Refining a minibinder against TsaB

The target is bacterial TsaB, the type 1 dimerization subunit of the tRNA (adenosine(37)-N6)-threonylcarbamoyltransferase complex.

Target sequence: MFLFINTSENKKLTAALVSDKRAVLDKINLEINQNHSEKLLPAVEKILKRNKIVLKDLAGVGVAAGPGSFTGVRVGVAATNALGFALDIPVVGVKCEKGKNLIREAFGNFEAGKFSRPAMPVYKI

Starting binder sequence: GESERERRRRLARRLRDDFQRRLAAIIEEFESAPDLDSEEVQFEFDRKLDEALADYFRKVAKLQQ

Modelled complex:
Amino acid sequence: MFLFINTSENKKLTAALVSDKRAVLDKINLEINQNHSEKLLPAVEKILKRNKIVLKDLAGVGVAAGPGSFTGVRVGVAATNALGFALDIPVVGVKCEKGKNLIREAFGNFEAGKFSRPAMPVYKI
Amino acid sequence: GESERERRRRLARRLRDDFQRRLAAIIEEFESAPDLDSEEVQFEFDRKLDEALADYFRKVAKLQQ
Repeated sequence: MFLFINTSENKKLTAALVSDKRAVLDKINLEINQNHSEKLLPAVEKILKRNKIVLKDLAGVGVAAGPGSFTGVRVGVAATNALGFALDIPVVGVKCEKGKNLIREAFGNFEAGKFSRPAMPVYKI
Repeated sequence: GESERERRRRLARRLRDDFQRRLAAIIEEFESAPDLDSEEVQFEFDRKLDEALADYFRKVAKLQQ
């Protein structure tokens, strides 16, 4: 299982779960108001619980590395790096660009062994 | 069993709630800083986030064992 986190937008938070067959099994999109820190961990807990998996079932974690929300990107990147460290699993950061399928790119890099450690936020362009 | 899994989930939620107060304090401290563009302020914020989140996920993973 591969977890993807996107906290790069001020008004939206995404958590997604991707199978080893490249299928997005589940996705949570939350409307937020710059309160990423309050919403991220509950969202991660919720997507794992409703798919009946635990943290140890994760094989990798991906994150939208920005550019985007200053605090939001940092919280997401920190959470992804913390998961990678705590579980001893690879992490992948992907740059946010309009029209880009961030989940597919993150999972593609994960499958190809293209890890970025630590994941680094991309601030203002 | 299922009841033990449910008990671990309840304990994990309690751990998450306590941790979320810690996280809110870290973010409030950062957002109250006089110069958010300061490299020192940003480094300290990132360091505190990394430490708190790593501690949280380590505890949750251990609870789910």

All structures and binding outcomes described here come from computation, and none has been measured in an experiment.

Trial 1 makes the replacements Q42I/L53F in the second helix of the starting binder. Q42 lies against target F70 and R74, hydrogen bonding to the latter, while L53 touches target L41, A78 and A79. Predicted binding is much stronger, and this design becomes the current lead. I42 keeps only the F70 contact, and F53 covers target V75, A78 and A79. The small alanines plausibly leave room for an aromatic ring, though this trial cannot divide the credit between the replacements.

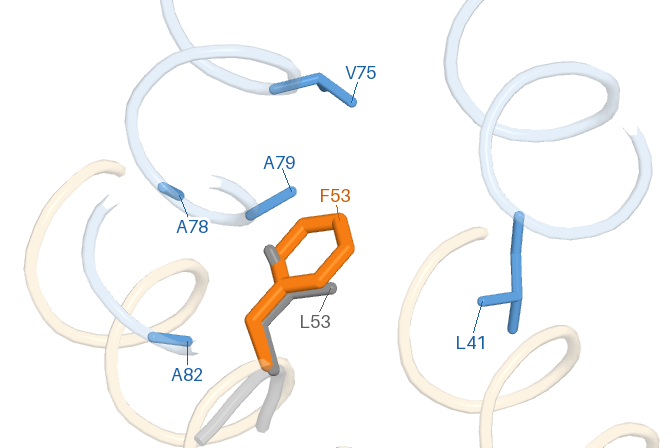
L53F beside target L41, V75, A78, A79 and A82, with the old side chain in gray, the new one in orange and target residues in blue. Each close-up shows one of several predicted models, with close polar atoms joined by dashes; only those that persist from model to model count as bonds in the text.

Trial 2 makes A61I near the end of the second helix, where the alanine only grazes target L55 and L87. The replacement is expected to enhance affinity and joins the current lead. I61 rests against target L55, A86 and L87, probably filling nonpolar space that a methyl group leaves empty.

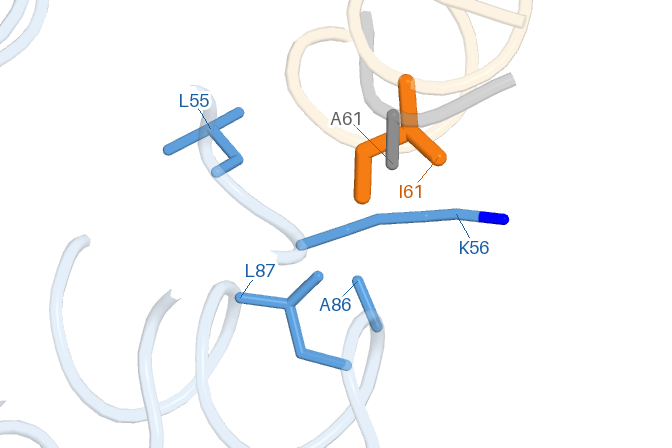
A61I with target L55, K56, A86 and L87.

Trial 3 tests F45Y/F57L in the second helix. F45 leans on target R74, and F57 spans target L41, L55, A79, A82 and L83. Predicted affinity is lower, so the pair is dropped. Y45 adds contact with target F70 and a hydrogen bond to T71, but L57 retains only A82 and L83. Reduced coverage of this hydrophobic patch is a likely cost, although the tyrosine may also contribute.

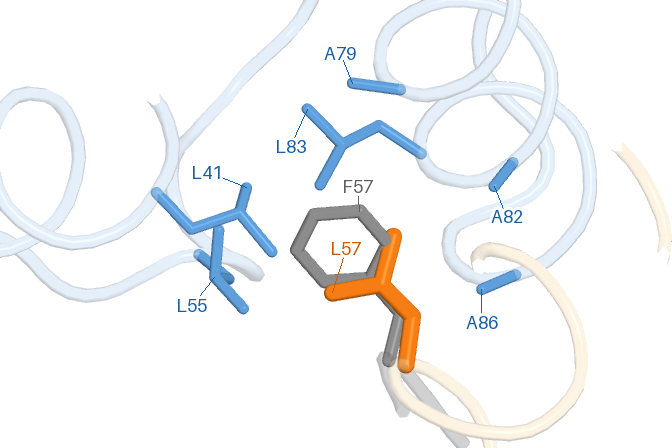
F57L with target L41, L55, A79, A82, L83 and A86.

Trial 4 makes Y56H, replacing a second-helix tyrosine that touches target L41. Predicted binding is about the same, and the current lead stands. Histidine also reaches L41, which suggests that either ring can supply this contact.

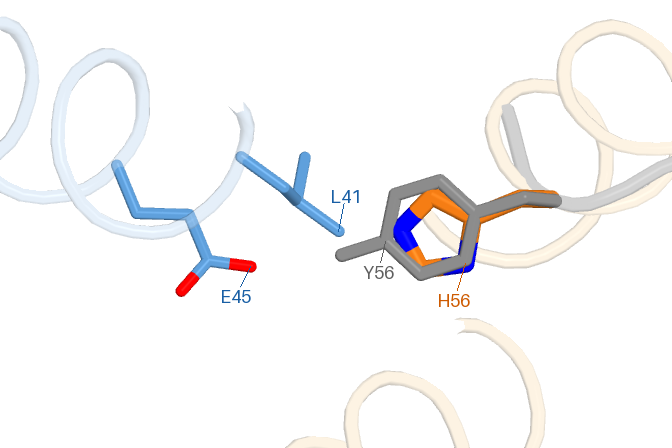
Y56H with target L41 and E45.

Trial 5 changes both helices with E31D/Q64W. In the current lead, E31 brushes target T71, and Q64 has only marginal contact with target V54 and L55. Predicted affinity is essentially unchanged, and neither replacement is kept. Neither new side chain settles against the target, so the large tryptophan surface apparently goes unused at this edge of the interface.

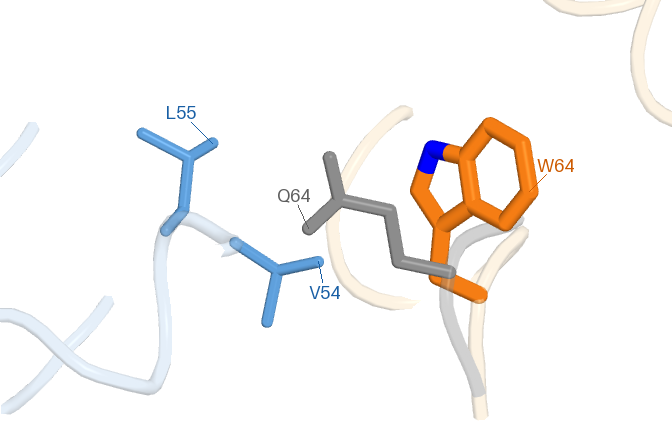
Q64W with target V54 and L55.

Trial 6 makes F53V. The ring in the current lead contacts target L41, V75, A78 and A79. Predicted binding is much weaker, and F53 stays. Valine touches target A78, A79 and A82 but loses L41 and V75. It seems too short to bridge this surface, and its branching near the backbone is also less favorable in a helix.

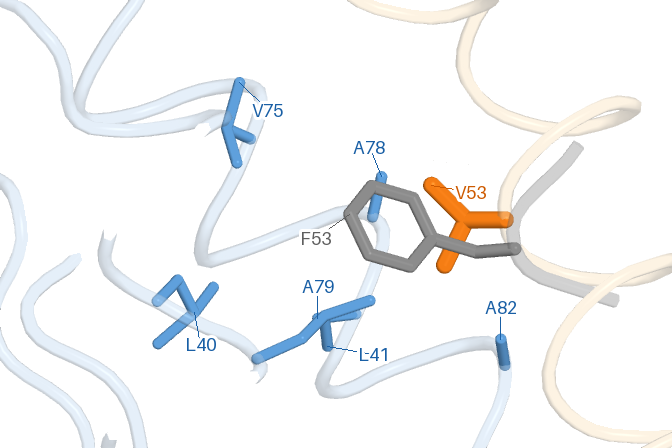
F53V with target L40, L41, V75, A78, A79 and A82.

Trial 7 tests L23M/L49E. L23, in the first helix, meets target S37, and L49, in the second, lies along target R74. The pair is expected to reduce affinity greatly and is discarded. M23 only skims S37, and E49 makes slight contact with target R74, V75 and A78, forming no salt bridge. An unpaired carboxylate beside nonpolar residues is a plausible penalty, though the methionine's effect is not separated here.

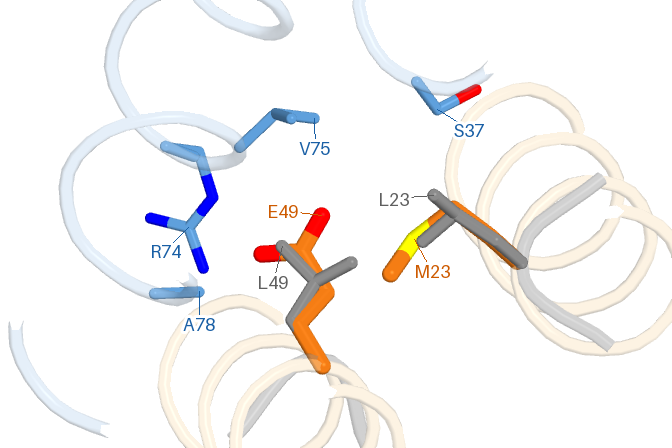
L23M/L49E with target S37, R74, V75 and A78.

Trial 8 makes R16I/L49M. R16, in the first helix, forms a salt bridge with target E45 and touches L41 and P42, while L49 contacts target R74. Predicted affinity is far lower, leaving the current lead in place. I16 hardly reaches target P42 and E45, and binder R9 now lies near the like charge of target K49. Since M49 keeps target R74 and adds V75, the lost salt bridge is the more evident explanation, but M49 cannot be cleared.

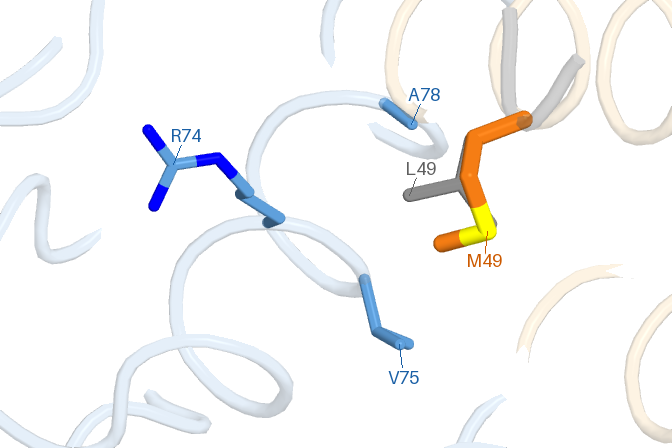
L49M with target R74, V75 and A78.

Trial 9 alters the first helix with Q20R/I27S. Q20 lightly touches target S37, E38, L41 and P42, and I27 sits against target T71. Predicted binding is much weaker, so both replacements are set aside. Neither new residue holds a lasting contact, and R20 does not pair with target E38. Lost packing at position 27 may be responsible, with a possible further cost from the arginine.

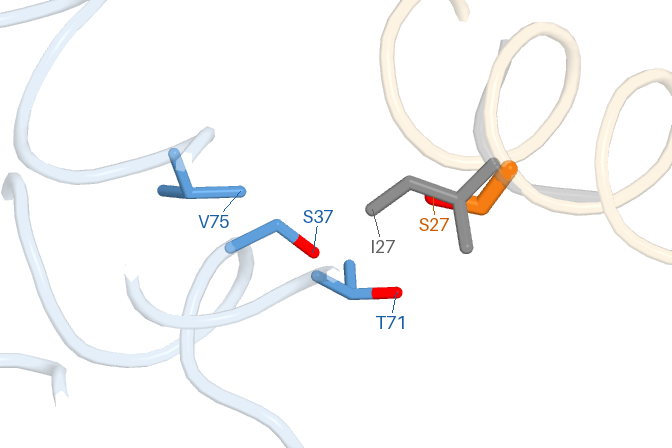
I27S with target S37, T71 and V75.

Trial 10 makes D37M in the loop between the binder's helices, where the aspartate has no stable contact with the target. Predicted affinity stays about level, and the replacement is not adopted. M37 just grazes target F70, probably burying too little surface to matter.

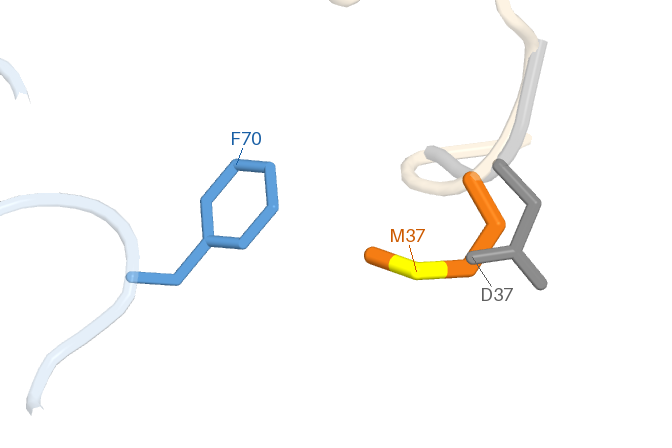
D37M with target F70.

Trial 11 tests F30Y/F57Q. F30, in the first helix, rests on target F70, and F57 covers target L41, L55, A79, A82 and L83. The pair is expected to reduce affinity sharply and is not kept. Y30 preserves the F70 contact, whereas Q57 holds only A82 and L83, as leucine did. This hydrophobic patch appears to favor a broad nonpolar ring, although both tests of position 57 include another replacement.

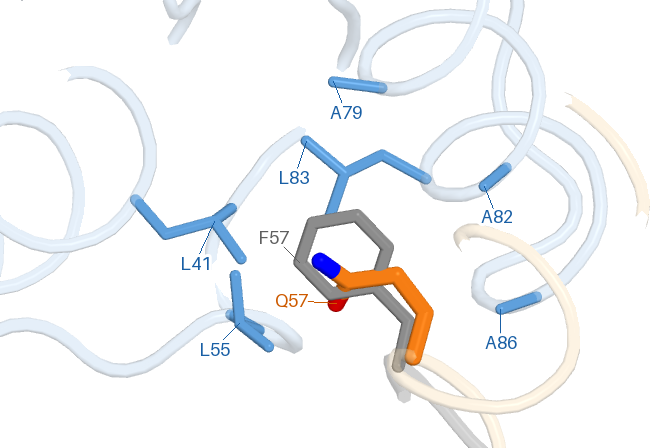
F57Q with target L41, L55, A79, A82, L83 and A86.

Trial 12 makes I42V/D46A early in the second helix. I42 touches target F70, and D46 forms a salt bridge with target R74. Predicted binding is weaker, and the current lead is retained. V42 still meets F70, but A46 no longer engages the target. The missing charge pair is the likelier cause, though the smaller valine may share the cost.

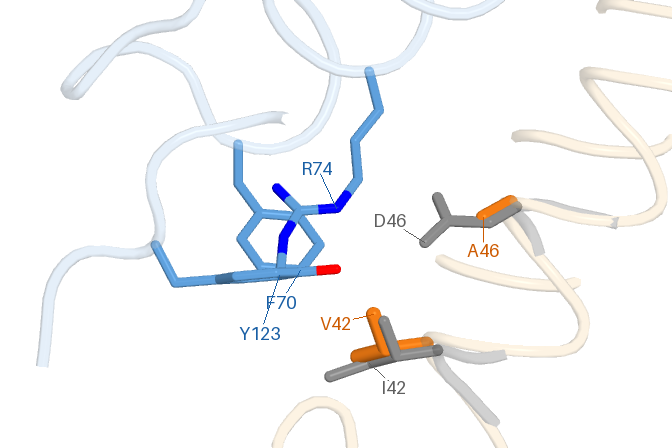
I42V/D46A with target F70, R74 and Y123.

Trial 13 makes F53L, restoring the starting residue where the ring contacts target L41, V75, A78 and A79. Predicted affinity is lower, so F53 remains. Leucine loses V75 while keeping the rest. This reversal isolates a benefit from the phenylalanine introduced in trial 1. The predicted order of phenylalanine, then leucine, then valine suggests that reach across this patch matters.

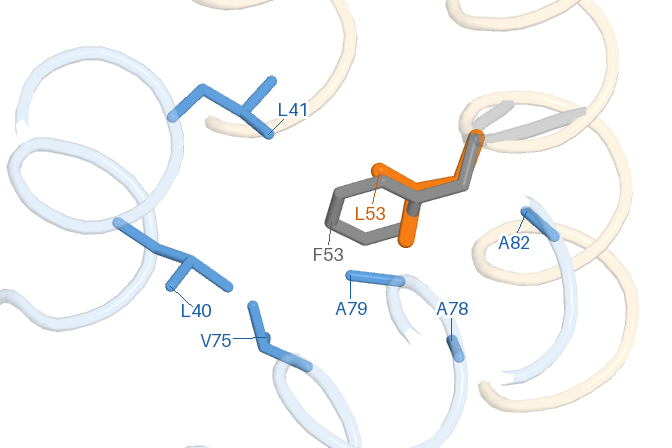
F53L with target L40, L41, V75, A78, A79 and A82.

Trial 14 tests L23M/I27F in the first helix, where L23 touches target S37 and I27 touches target T71. Predicted binding is stronger, and both replacements enter the current lead. M23 keeps the S37 contact, F27 spreads over target S37, T71 and V75, and binder F45 also gains T71. The ring's wider coverage is the probable benefit, consistent with the loss seen when serine occupied this position, but it is not isolated from M23. That methionine is tolerated here also points toward L49E as the main liability in trial 7.

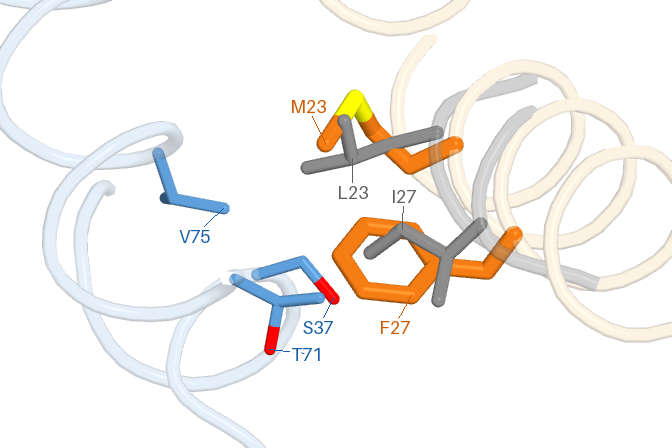
L23M/I27F with target S37, T71 and V75.

Trial 15 makes F45Y alone. F45 now lies against target T71 and R74. The replacement is expected to reduce affinity and is dropped. Y45 keeps R74 but exchanges T71 for F70. The contacts do not clearly explain the loss, though the added hydroxyl may be costly to accommodate. Tyrosine may therefore have contributed to the decline in trial 3, despite its hydrogen bond there.

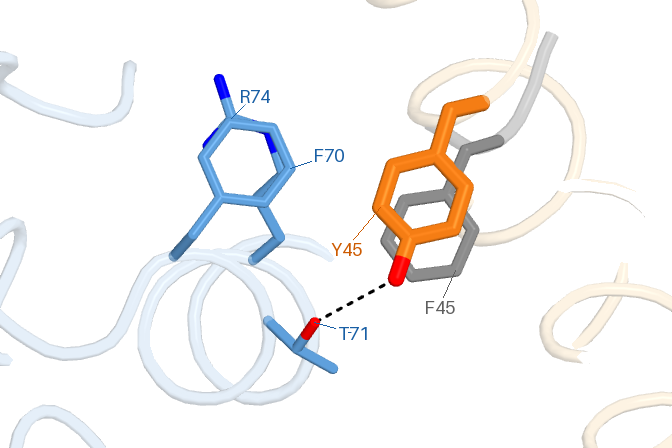
F45Y with target F70, T71 and R74.

Trial 16 tests Q20N/F30E in the first helix. Q20 skims target S37, E38 and P42, while F30 contacts target F70. Predicted affinity is lower, and the current lead stands. N20 remains peripheral, E30 trades F70 for a salt bridge with target R74, and binder D46 gains a hydrogen bond to target Y123. Meanwhile, binder F27 loses target V75, and binder F45 loses target T71 and R74. The new polar interactions apparently do not repay the lost aromatic packing.

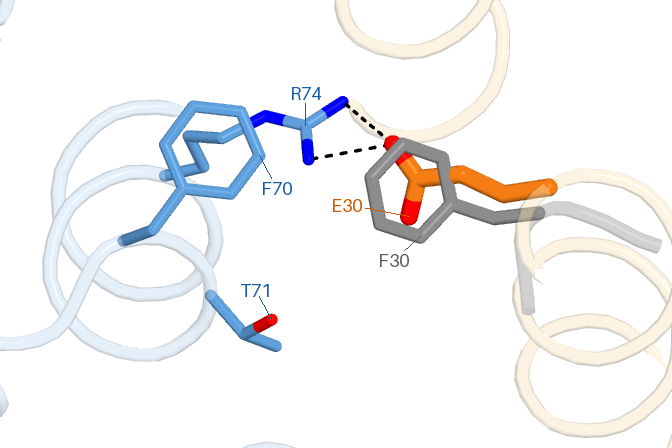
F30E with target F70, T71 and R74.

Trial 17 makes R14E/Q20N, also in the first helix. R14 has no persistent target contact, and Q20 only brushes target S37, E38 and P42. Predicted binding is little changed, and neither replacement is carried forward. E14 stays clear of the target, and N20 grazes S37 and E38. Unless the two effects cancel, Q20N is close to neutral, which implicates F30E in trial 16.

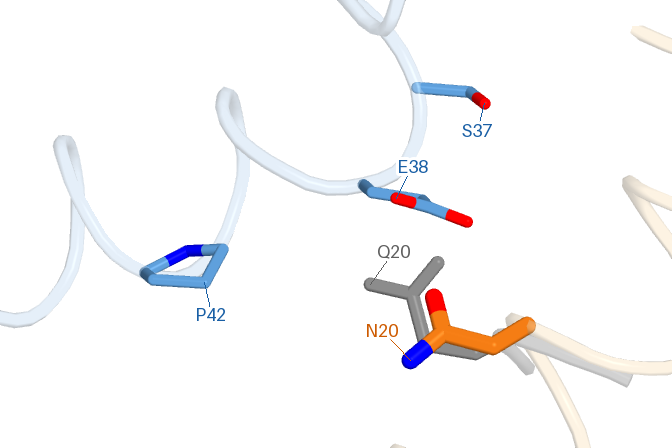
Q20N with target S37, E38 and P42.

The best design overall comes from trial 14 and carries L23M/I27F/Q42I/L53F/A61I. Its predicted affinity is much higher than that of the starting binder, and its interface is modelled with confidence.

Final binder sequence: GESERERRRRLARRLRDDFQRRMAAIFEEFESAPDLDSEEVIFEFDRKLDEAFADYFRKVIKLQQ

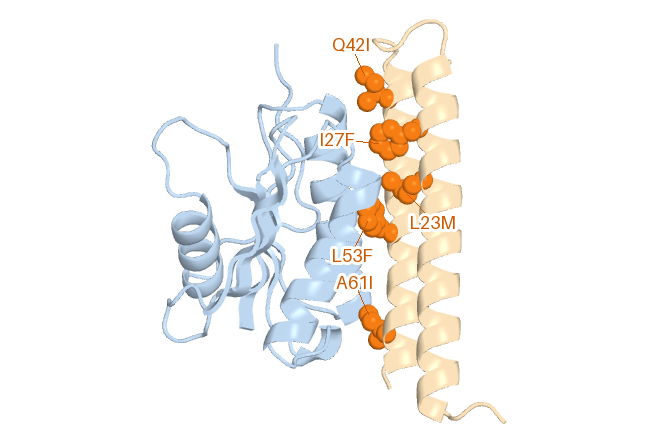
The whole final complex, with the target in pale blue, the binder in pale orange and side chains that differ from the start as orange spheres.

Against TsaB, the predictions favor broad nonpolar coverage of the target's helices. The clearest single-position evidence supports phenylalanine at binder position 53, over target L41, V75, A78 and A79; isoleucine at 61, against target L55, A86 and L87; and phenylalanine rather than tyrosine at 45, beside target T71 and R74. Paired replacements also support phenylalanine at 27, 30 and 57, and leucine at 49. Binder M23 and I42 complete the packing on target S37 and F70, though their individual value is unresolved.

The predictions also appear to favor keeping the salt bridges from binder R16 to target E45 and from binder D46 to target R74. They disfavor shrinking the central hydrophobic side chains or making them polar or charged, even when a new hydrogen bond or salt bridge results. Added bulk at binder positions 37 and 64 brings no predicted gain, so larger side chains are best placed where they can lie firmly against nonpolar target surface.